Engineer: The target is ketohydroxyglutarate aldolase from Marinovum, possibly just one domain of it: MSDVTLKIVLDDAHRDKSDEVCRALEAAGLRIEDSIPAIGVIFGTADSENLARVKQTRGVLEAEPEAQYQLPPFDSDQPQ

The starting binder is a nanobody: EVQLVESGGGLVQAGGSLRLSCVASGIDISKYLMAWYRQPPGNERDWVATIYRRWLLYADSVKGRFTVSRDNAKNTLYLQMNSLEPEDTATYYCWDDRRGIWGQGTLVTVSS

Predicted structure:
């Protein structure tokens, strides 16, 4: 299991309700790190198994993971 | 003690460029969300740009003209402002979100 850092964009109806959405995101497993309330953006980290729950939280328009990502060491069959 | 000191503001003609600096002390800016805001005369502070991890975010009004960056060796946040317009006239502030602190501001005046 691994943590994934996410940029959360709120829909228009919830941009001014960030406190409510933050509470719901925390309940879905997001550990909130920072936010930009002026544009409805929340940054946080969640375990990868909770990604669907975070993305499905009411008020969330999109959830973009940070692009950095490491494949499991296994290859060609040989792990690294 | 954490301090943020902005500099680089001044008077510039429309179409010109300026680079603002925010020198931080007491905090390692490479690890935290840092942002630029601006306050036009007689108006509220508006968000301009944010740098956090690999994300660079910009207000629509400055996209393509402004670039936020940081130099970790100098613990300094930058805002490169190109194609300046009179509407960019404001006091520009850097912001450290973790500590919730502002710098003192640097005035940018863009004349037509």
């Amino acid at each position: 299991m691994s943590d994934v850092t996410l940029k959360i964009v709120l829909d228009d109806a919830h941009r001014d309700k960030s406190d409510e959405v933050c509470r719901a995101l925390e309940a879905a497993g997001l550990r909130i790190e920072d936010s930009i309330p002026a544009i409805g953006v929340i940054f946080g980290t969640a375990d990868s198994e909770n990604l669907a729950r975070v993305k499905q939280t009411r008020g969330v328009l999109e959830a973009e993971p940070e692009a950095q990502y490491q494949l499991p060491p296994f290859d060609s069959d040989q792990p690294q | 003690e954490v301090q943020l000191v902005e500099s680089g503001g001044g008077l510039v003609q429309a179409g010109g460029s300026l680079r603002l600096s925010c020198v931080a002390s007491g905090i390692d800016i490479s690890k935290y969300l840092m942002a630029w805001y601006r306050q036009p005369p007689g108006n509220e502070r508006d968000w301009v740009a944010t740098i956090y991890r690999r994300w660079l975010l910009y207000a629509d009004s400055v996209k393509g003209r402004f670039t936020v960056s940081r130099d970790n060796a100098k613990n300094t946040l930058y805002l490169q402002m190109n194609s300046l317009e009179p509407e960019d006239t404001a006091t520009y502030y850097c912001w450290d979100d973790r500590r919730g602190i502002w710098g003192q501001g640097t005035l940018v005046t863009v004349s037509s």

How does it sit?

Analyst: Every structure and outcome here is a computational prediction, with no experimental measurement behind it. Numbering runs sequentially along each chain, without an antibody scheme. The binder lies across several target strands and their neighbouring loops. Its CDR2 reaches T5 through K7, E33, I36, F43, E64 through E66, and Q68. Binder L33 in CDR1 and D97 in CDR3 lie by target D34, while framework W47 rests on target I36 and I39.

Engineer: Binder Y52 in CDR2 hydrogen-bonds to target E33 and rests against F43. Is Y52M better, worse or equivalent?

Analyst: Worse, by prediction, and the variant has no reliable pose. Methionine lacks both the ring and the hydroxyl, which probably weakens both contacts.

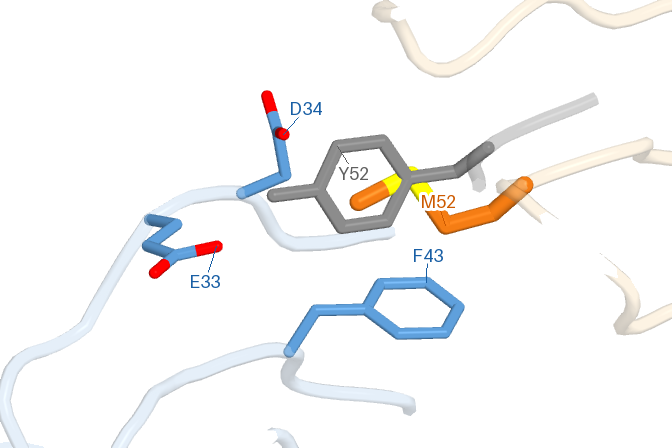
Y52M near target E33, D34 and F43, with the old side chain gray, the new one orange and target residues blue. Throughout, dashed lines are the polar contacts of just the one model drawn; the text goes by what most predictions agree on, which may be fewer bonds.

Engineer: True or false: Y52D, replacing that same tyrosine, binds less tightly than the parent sequence.

Analyst: True, far less tightly in the prediction, and its placement is uncertain. Aspartate would put a negative charge near target E33 and D34 while offering F43 little.

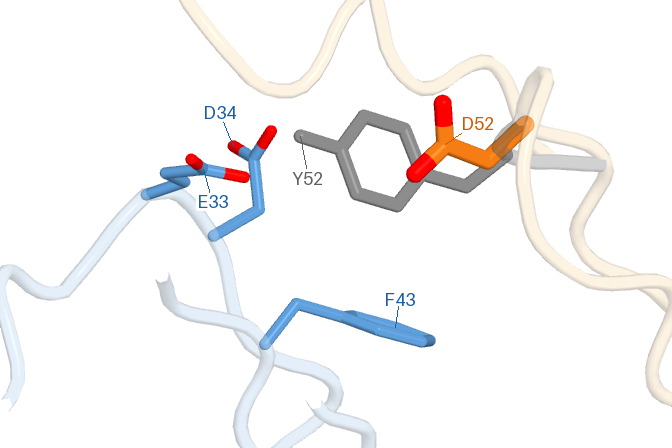
Y52D laid onto the earlier pose, with target E33, D34 and F43.

Engineer: Binder R53 in CDR2 forms salt bridges with target E33 and E66 and touches T5. What is the expected effect of R53N?

Analyst: It is expected to diminish binding greatly, and no dependable pose emerges. Short, neutral asparagine presumably cannot span the two glutamates.

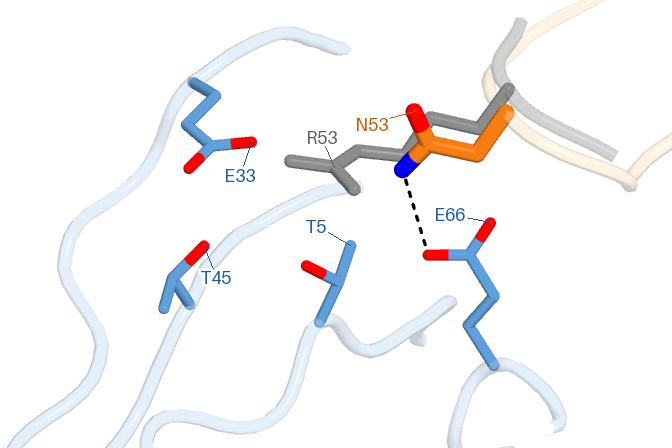
R53N with target T5, E33, T45 and E66.

Engineer: Binder W55, also in CDR2, lies against target T5, L6, K7, F43, P65 and E66, and touches and hydrogen-bonds to E64. Does W55H make a weaker binder?

Analyst: Yes, a much weaker one as modelled, without a trustworthy pose. Histidine can donate a hydrogen bond, but its smaller ring probably covers too little of this patch.

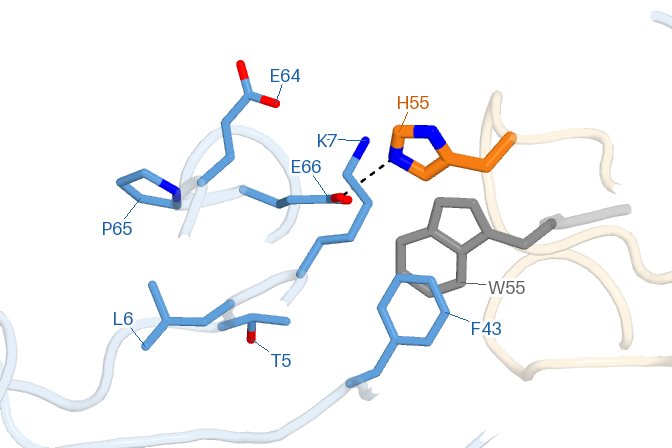
W55H with target T5 through K7, F43 and E64 through E66.

Engineer: Does W55N, at that same patch, cost us anything?

Analyst: Yes, a large loss is predicted, and the binder's position is again unclear. An amide can also donate a hydrogen bond, so the tryptophan's broad surface seems to matter.

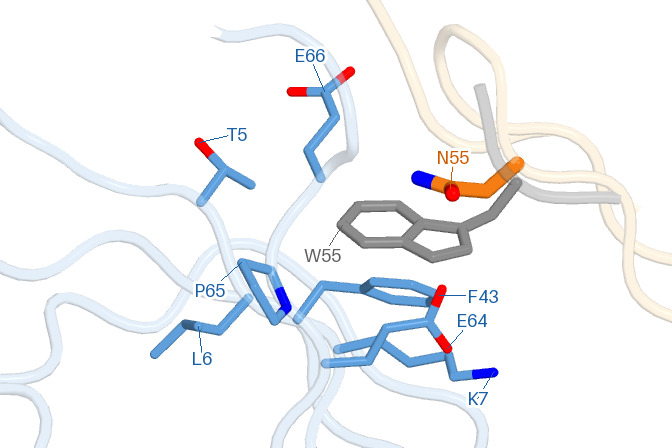
W55N laid onto the earlier pose, with target K7, F43, E64 and their neighbours.

Engineer: Binder D97 in CDR3 sits near target D34, which carries the same charge. Suppose D97N were present. Would the binder be poorer?

Analyst: No, it is predicted to be better. N97 touches and hydrogen-bonds to D34 and also bonds to the S35 backbone, although binder W47 loses contact with I36. The amide likely replaces repulsion with attraction at almost the same size. This variant becomes the parent sequence.

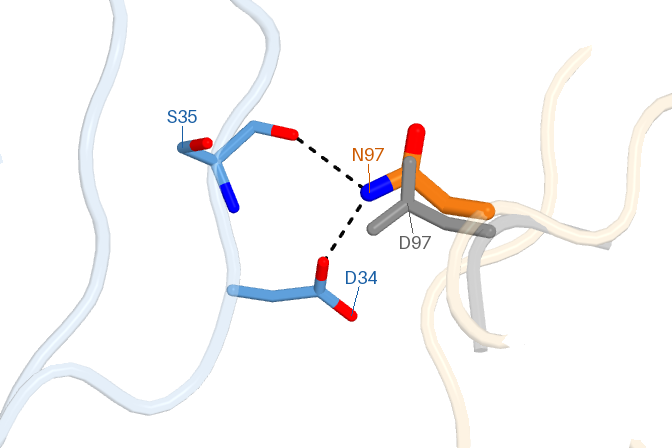
D97N with target D34 and S35, the old binder laid onto the new pose.

Engineer: Binder D28 in CDR1 has no lasting contact with the target. Evaluate D28K: better, worse or equivalent?

Analyst: Equivalent, by prediction. The pose moves, but lysine finds no regular partner either, so the reversed charge probably lies too far away to matter. The parent sequence stays.

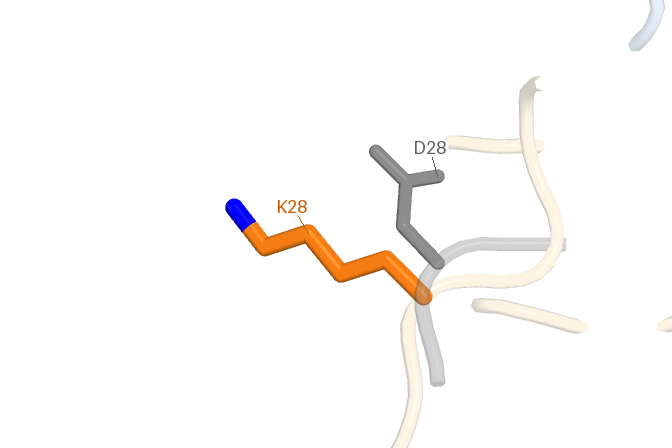
D28K, the old binder laid onto the new pose, with no target residue close enough to show.

Engineer: True or false: R53A, replacing the arginine that bridges target E33 and E66, loosens binding.

Analyst: True, the computed loss is large. Alanine touches only E66, and the binder moves. Some packing appears elsewhere, but binder L33 leaves I36, and the hydrogen bonds from Y52 to E33 and N97 to D34 disappear. The salt bridges appear to hold the wider interface in register.

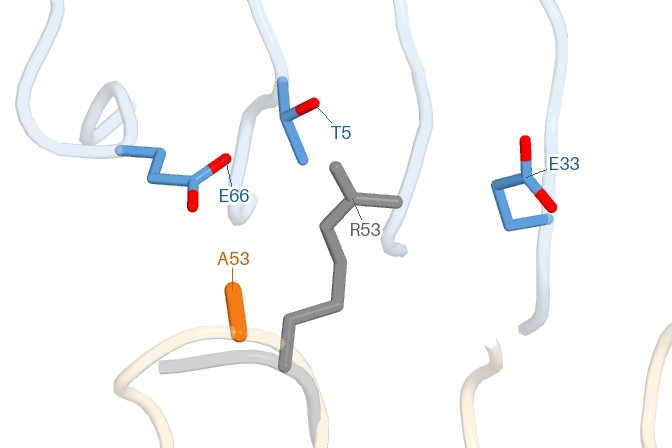
R53A with target T5, E33 and E66.

Engineer: In the parent sequence, binder L33 nestles against target D34, I36 and F43. What should we expect from L33M?

Analyst: Sharply diminished binding is expected. Methionine touches the same residues and binder W47 regains I36, but N97 loses its bond to the S35 backbone. The longer chain may disturb the local fit, though the contacts hardly explain so large a drop.

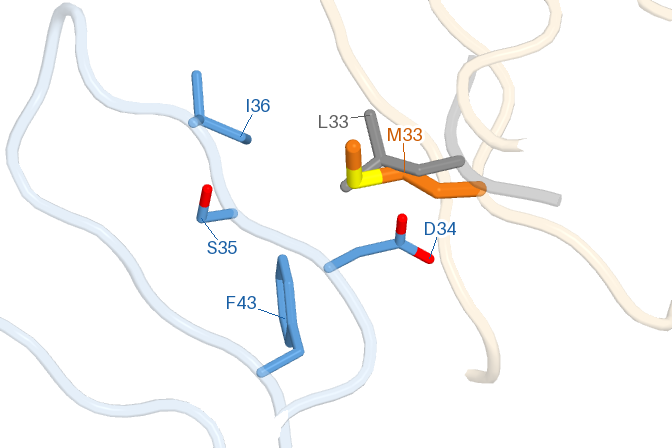
L33M with target D34, S35, I36 and F43.

Engineer: Does L33R, in place of that same leucine, weaken the binder?

Analyst: Yes, severely in the prediction, which settles on no convincing pose. Despite the acids nearby, a long, charged side chain probably fits badly against target I36 and F43.

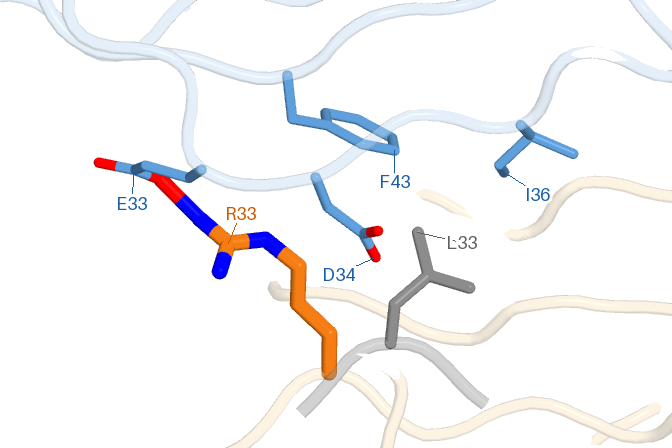
L33R with target E33, D34, I36 and F43.

Engineer: Binder S30 in CDR1 makes no consistent target contact. Does S30A cost anything?

Analyst: No, predicted binding holds about level. Alanine also stays free of the target, so the hydroxyl seems dispensable.

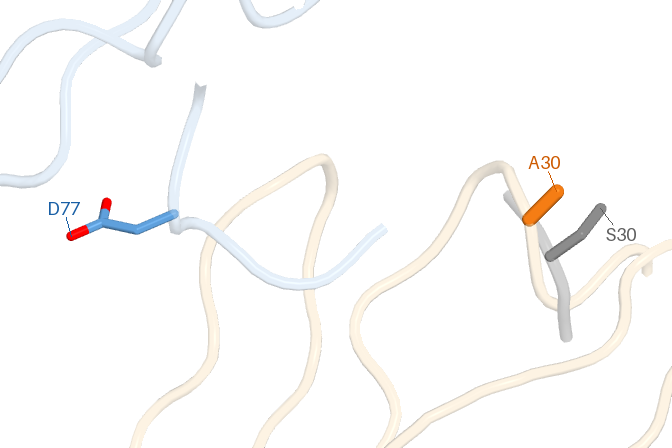
S30A with target D77.

Engineer: Suppose that serine became valine, S30V. Would the binder be poorer?

Analyst: No, it is modelled as about as good as before. The pose adjusts, but valine gains no stable contact, suggesting that this position lies outside the interface.

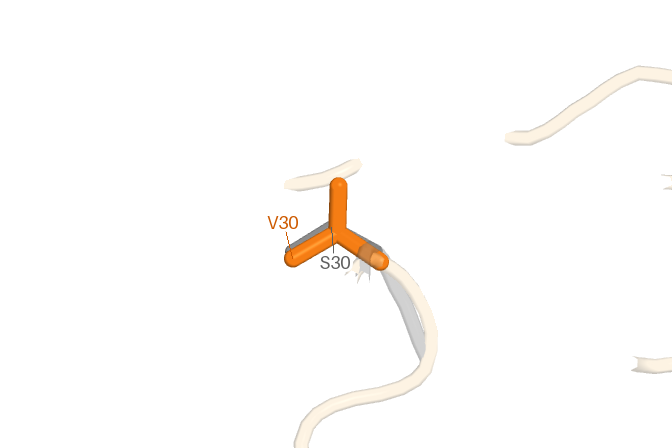
S30V, the old binder laid onto the new pose, with no target residue in range.

Engineer: Back to binder D28, which has no regular partner. Is D28L better, worse or equivalent?

Analyst: Equivalent again, as computed. Leucine does not engage the target, so neither charge nor hydrophobicity seems important here. None of the changes at 28 or 30 is carried forward.

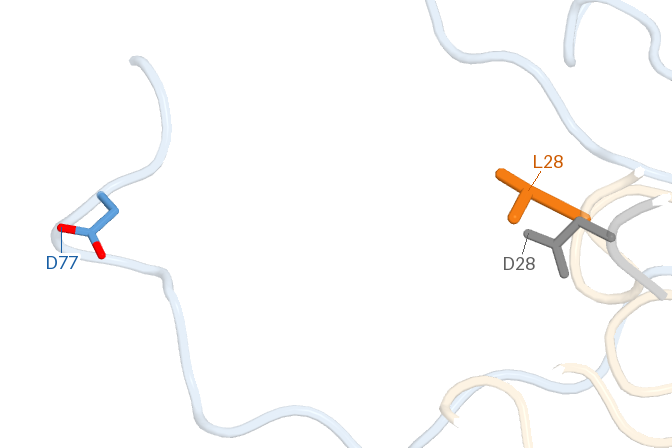
D28L with target D77.

Engineer: True or false: W55M binds less tightly, given that the tryptophan spans target T5 through K7, F43, P65 and E66 and bonds to E64.

Analyst: True, and the predicted drop is large. Methionine keeps T5, K7, F43 and E66 but loses L6, P65 and the E64 bond. Binder R54 gains a backbone hydrogen bond to E66, and L57 reaches V41 and F43, without making up the difference. Hydrophobicity alone apparently cannot replace the broad ring and its NH.

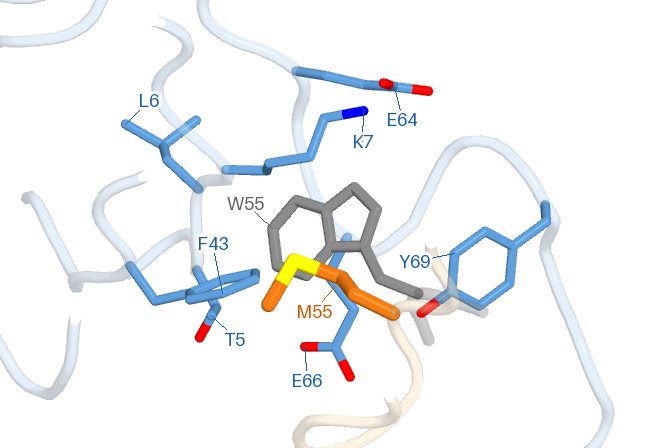
W55M with target T5, L6, K7, F43, E64, E66 and Y69.

Engineer: What is the expected effect of L33T, replacing the leucine against target D34, I36 and F43?

Analyst: It is expected to have little effect. In a shifted pose, threonine touches D34 and I36, gives up F43 and hydrogen-bonds to D34, while binder L57 reaches V41. A compact, branched side chain seems to fit, with the new bond perhaps offsetting lost packing. The parent sequence keeps leucine.

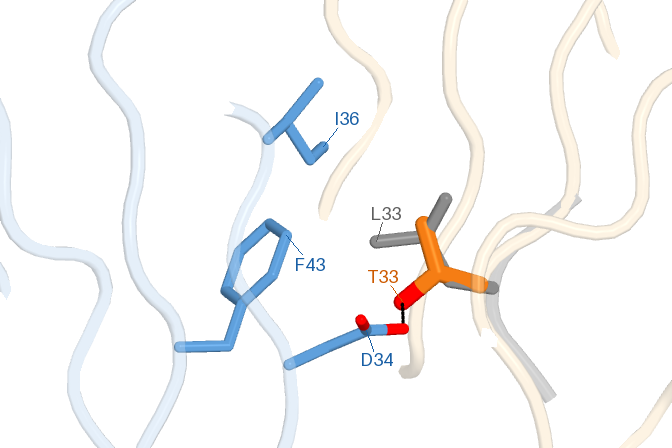
L33T with target D34, I36 and F43.

Engineer: Binder N97 hydrogen-bonds to target D34 and the S35 backbone. Does N97Y make a weaker binder?

Analyst: Yes, far weaker by prediction. The binder repositions, with tyrosine touching I32, E33 and D34 and bonding to the backbone of I32 and E33. Binder R53 also gains a hydrogen bond to T5. Both of asparagine's bonds are gone, though, and the ring is probably too bulky for the original fit.

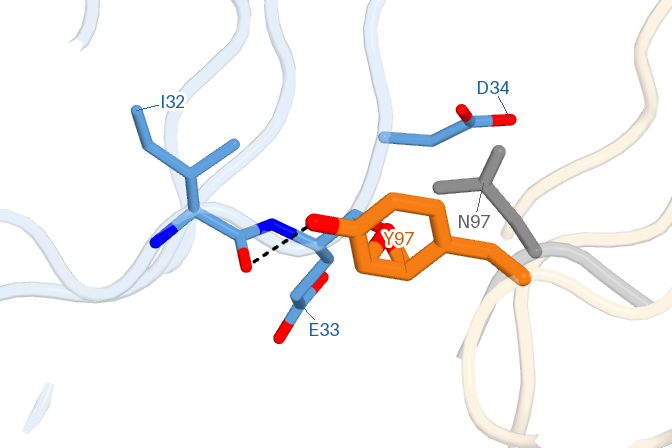
N97Y with target I32, E33 and D34, the old binder laid onto the new pose.

Engineer: Binder G100 in CDR3 has no persistent target contact. Does G100K cost us anything?

Analyst: No, it gains predicted binding. Lysine has no persistent contact either, so the contacts do not explain this. A changed loop shape or distant attraction to the acidic target is possible, but speculative. This variant becomes the parent sequence, with D97N retained.

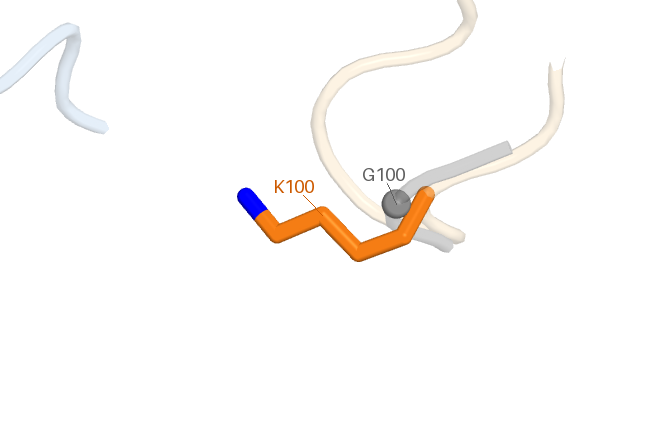
G100K, with no target residue near enough to draw.

Engineer: Suppose Y52L replaced the tyrosine that bonds to target E33 and leans on F43. Would the binder be poorer?

Analyst: Yes, much poorer as modelled. Leucine keeps F43, which binder L57 now touches too, but the E33 bond is lost. Binder R53 also loses its E33 salt bridge and its packing against E66, and W55 its bond to E64. Tyrosine seems to steady its neighbours.

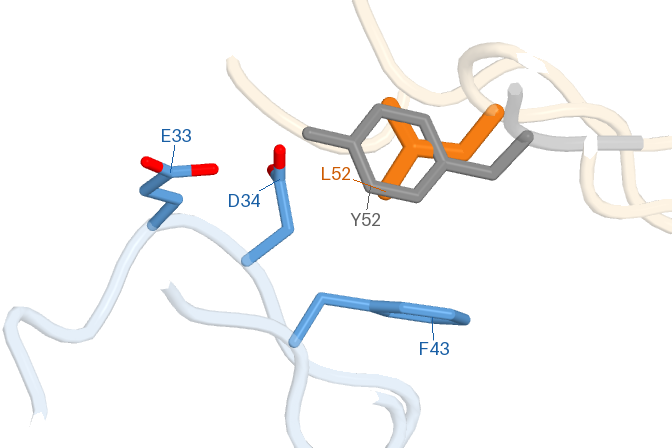
Y52L with target E33, D34 and F43.

Engineer: Evaluate L33K, at the leucine touching target D34, I36 and F43: better, worse or equivalent?

Analyst: Far worse, by prediction, with no clear pose. Like methionine and arginine, lysine is probably too long for this spot, and its charge may be hard to bury.

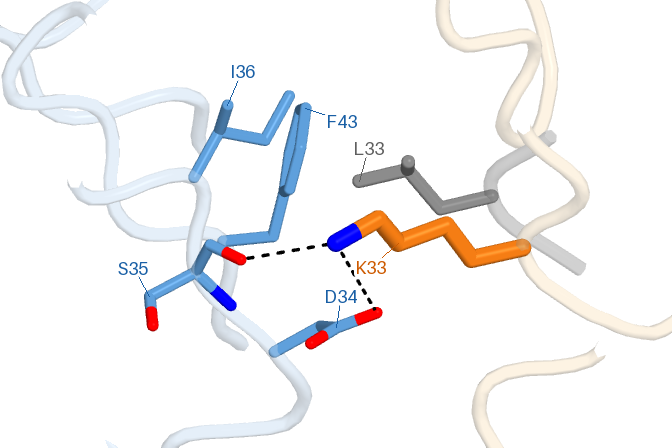
L33K with target D34, S35, I36 and F43.

Engineer: Which design comes out best overall?

Analyst: The one carrying D97N and G100K. It is predicted to bind far better than the start, with moderate confidence in its interface. Its sequence is: EVQLVESGGGLVQAGGSLRLSCVASGIDISKYLMAWYRQPPGNERDWVATIYRRWLLYADSVKGRFTVSRDNAKNTLYLQMNSLEPEDTATYYCWDNRRKIWGQGTLVTVSS

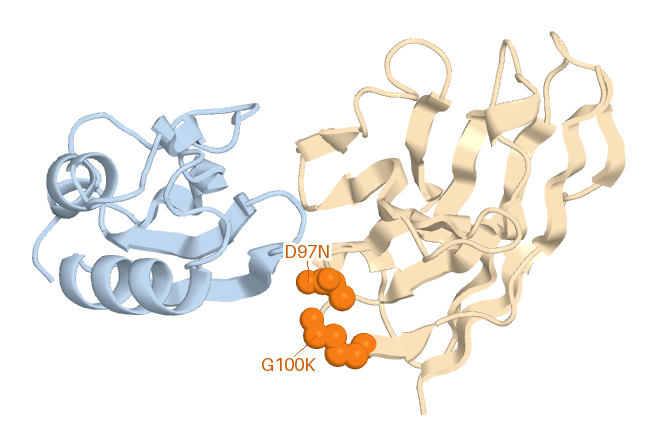
The final complex, with the target pale blue, the binder pale orange and the changed side chains as orange spheres.

Engineer: What does this target want from a binder?

Analyst: The predictions favor a CDR2 core of three side chains: tyrosine at 52 for target E33 and F43, arginine at 53 to bridge E33 and E66, and tryptophan at 55 to cover the strands and bond to E64. Around that core, they favor a compact, branched residue at binder position 33, leucine or threonine, and a small neutral amide at 97 facing target D34 and S35. Lysine at 100 is favored for unclear reasons, while 28 and 30 tolerate the changes tried. They argue against shrinking the core side chains, lengthening the one at 33, or placing an acid or a bulky ring at 97.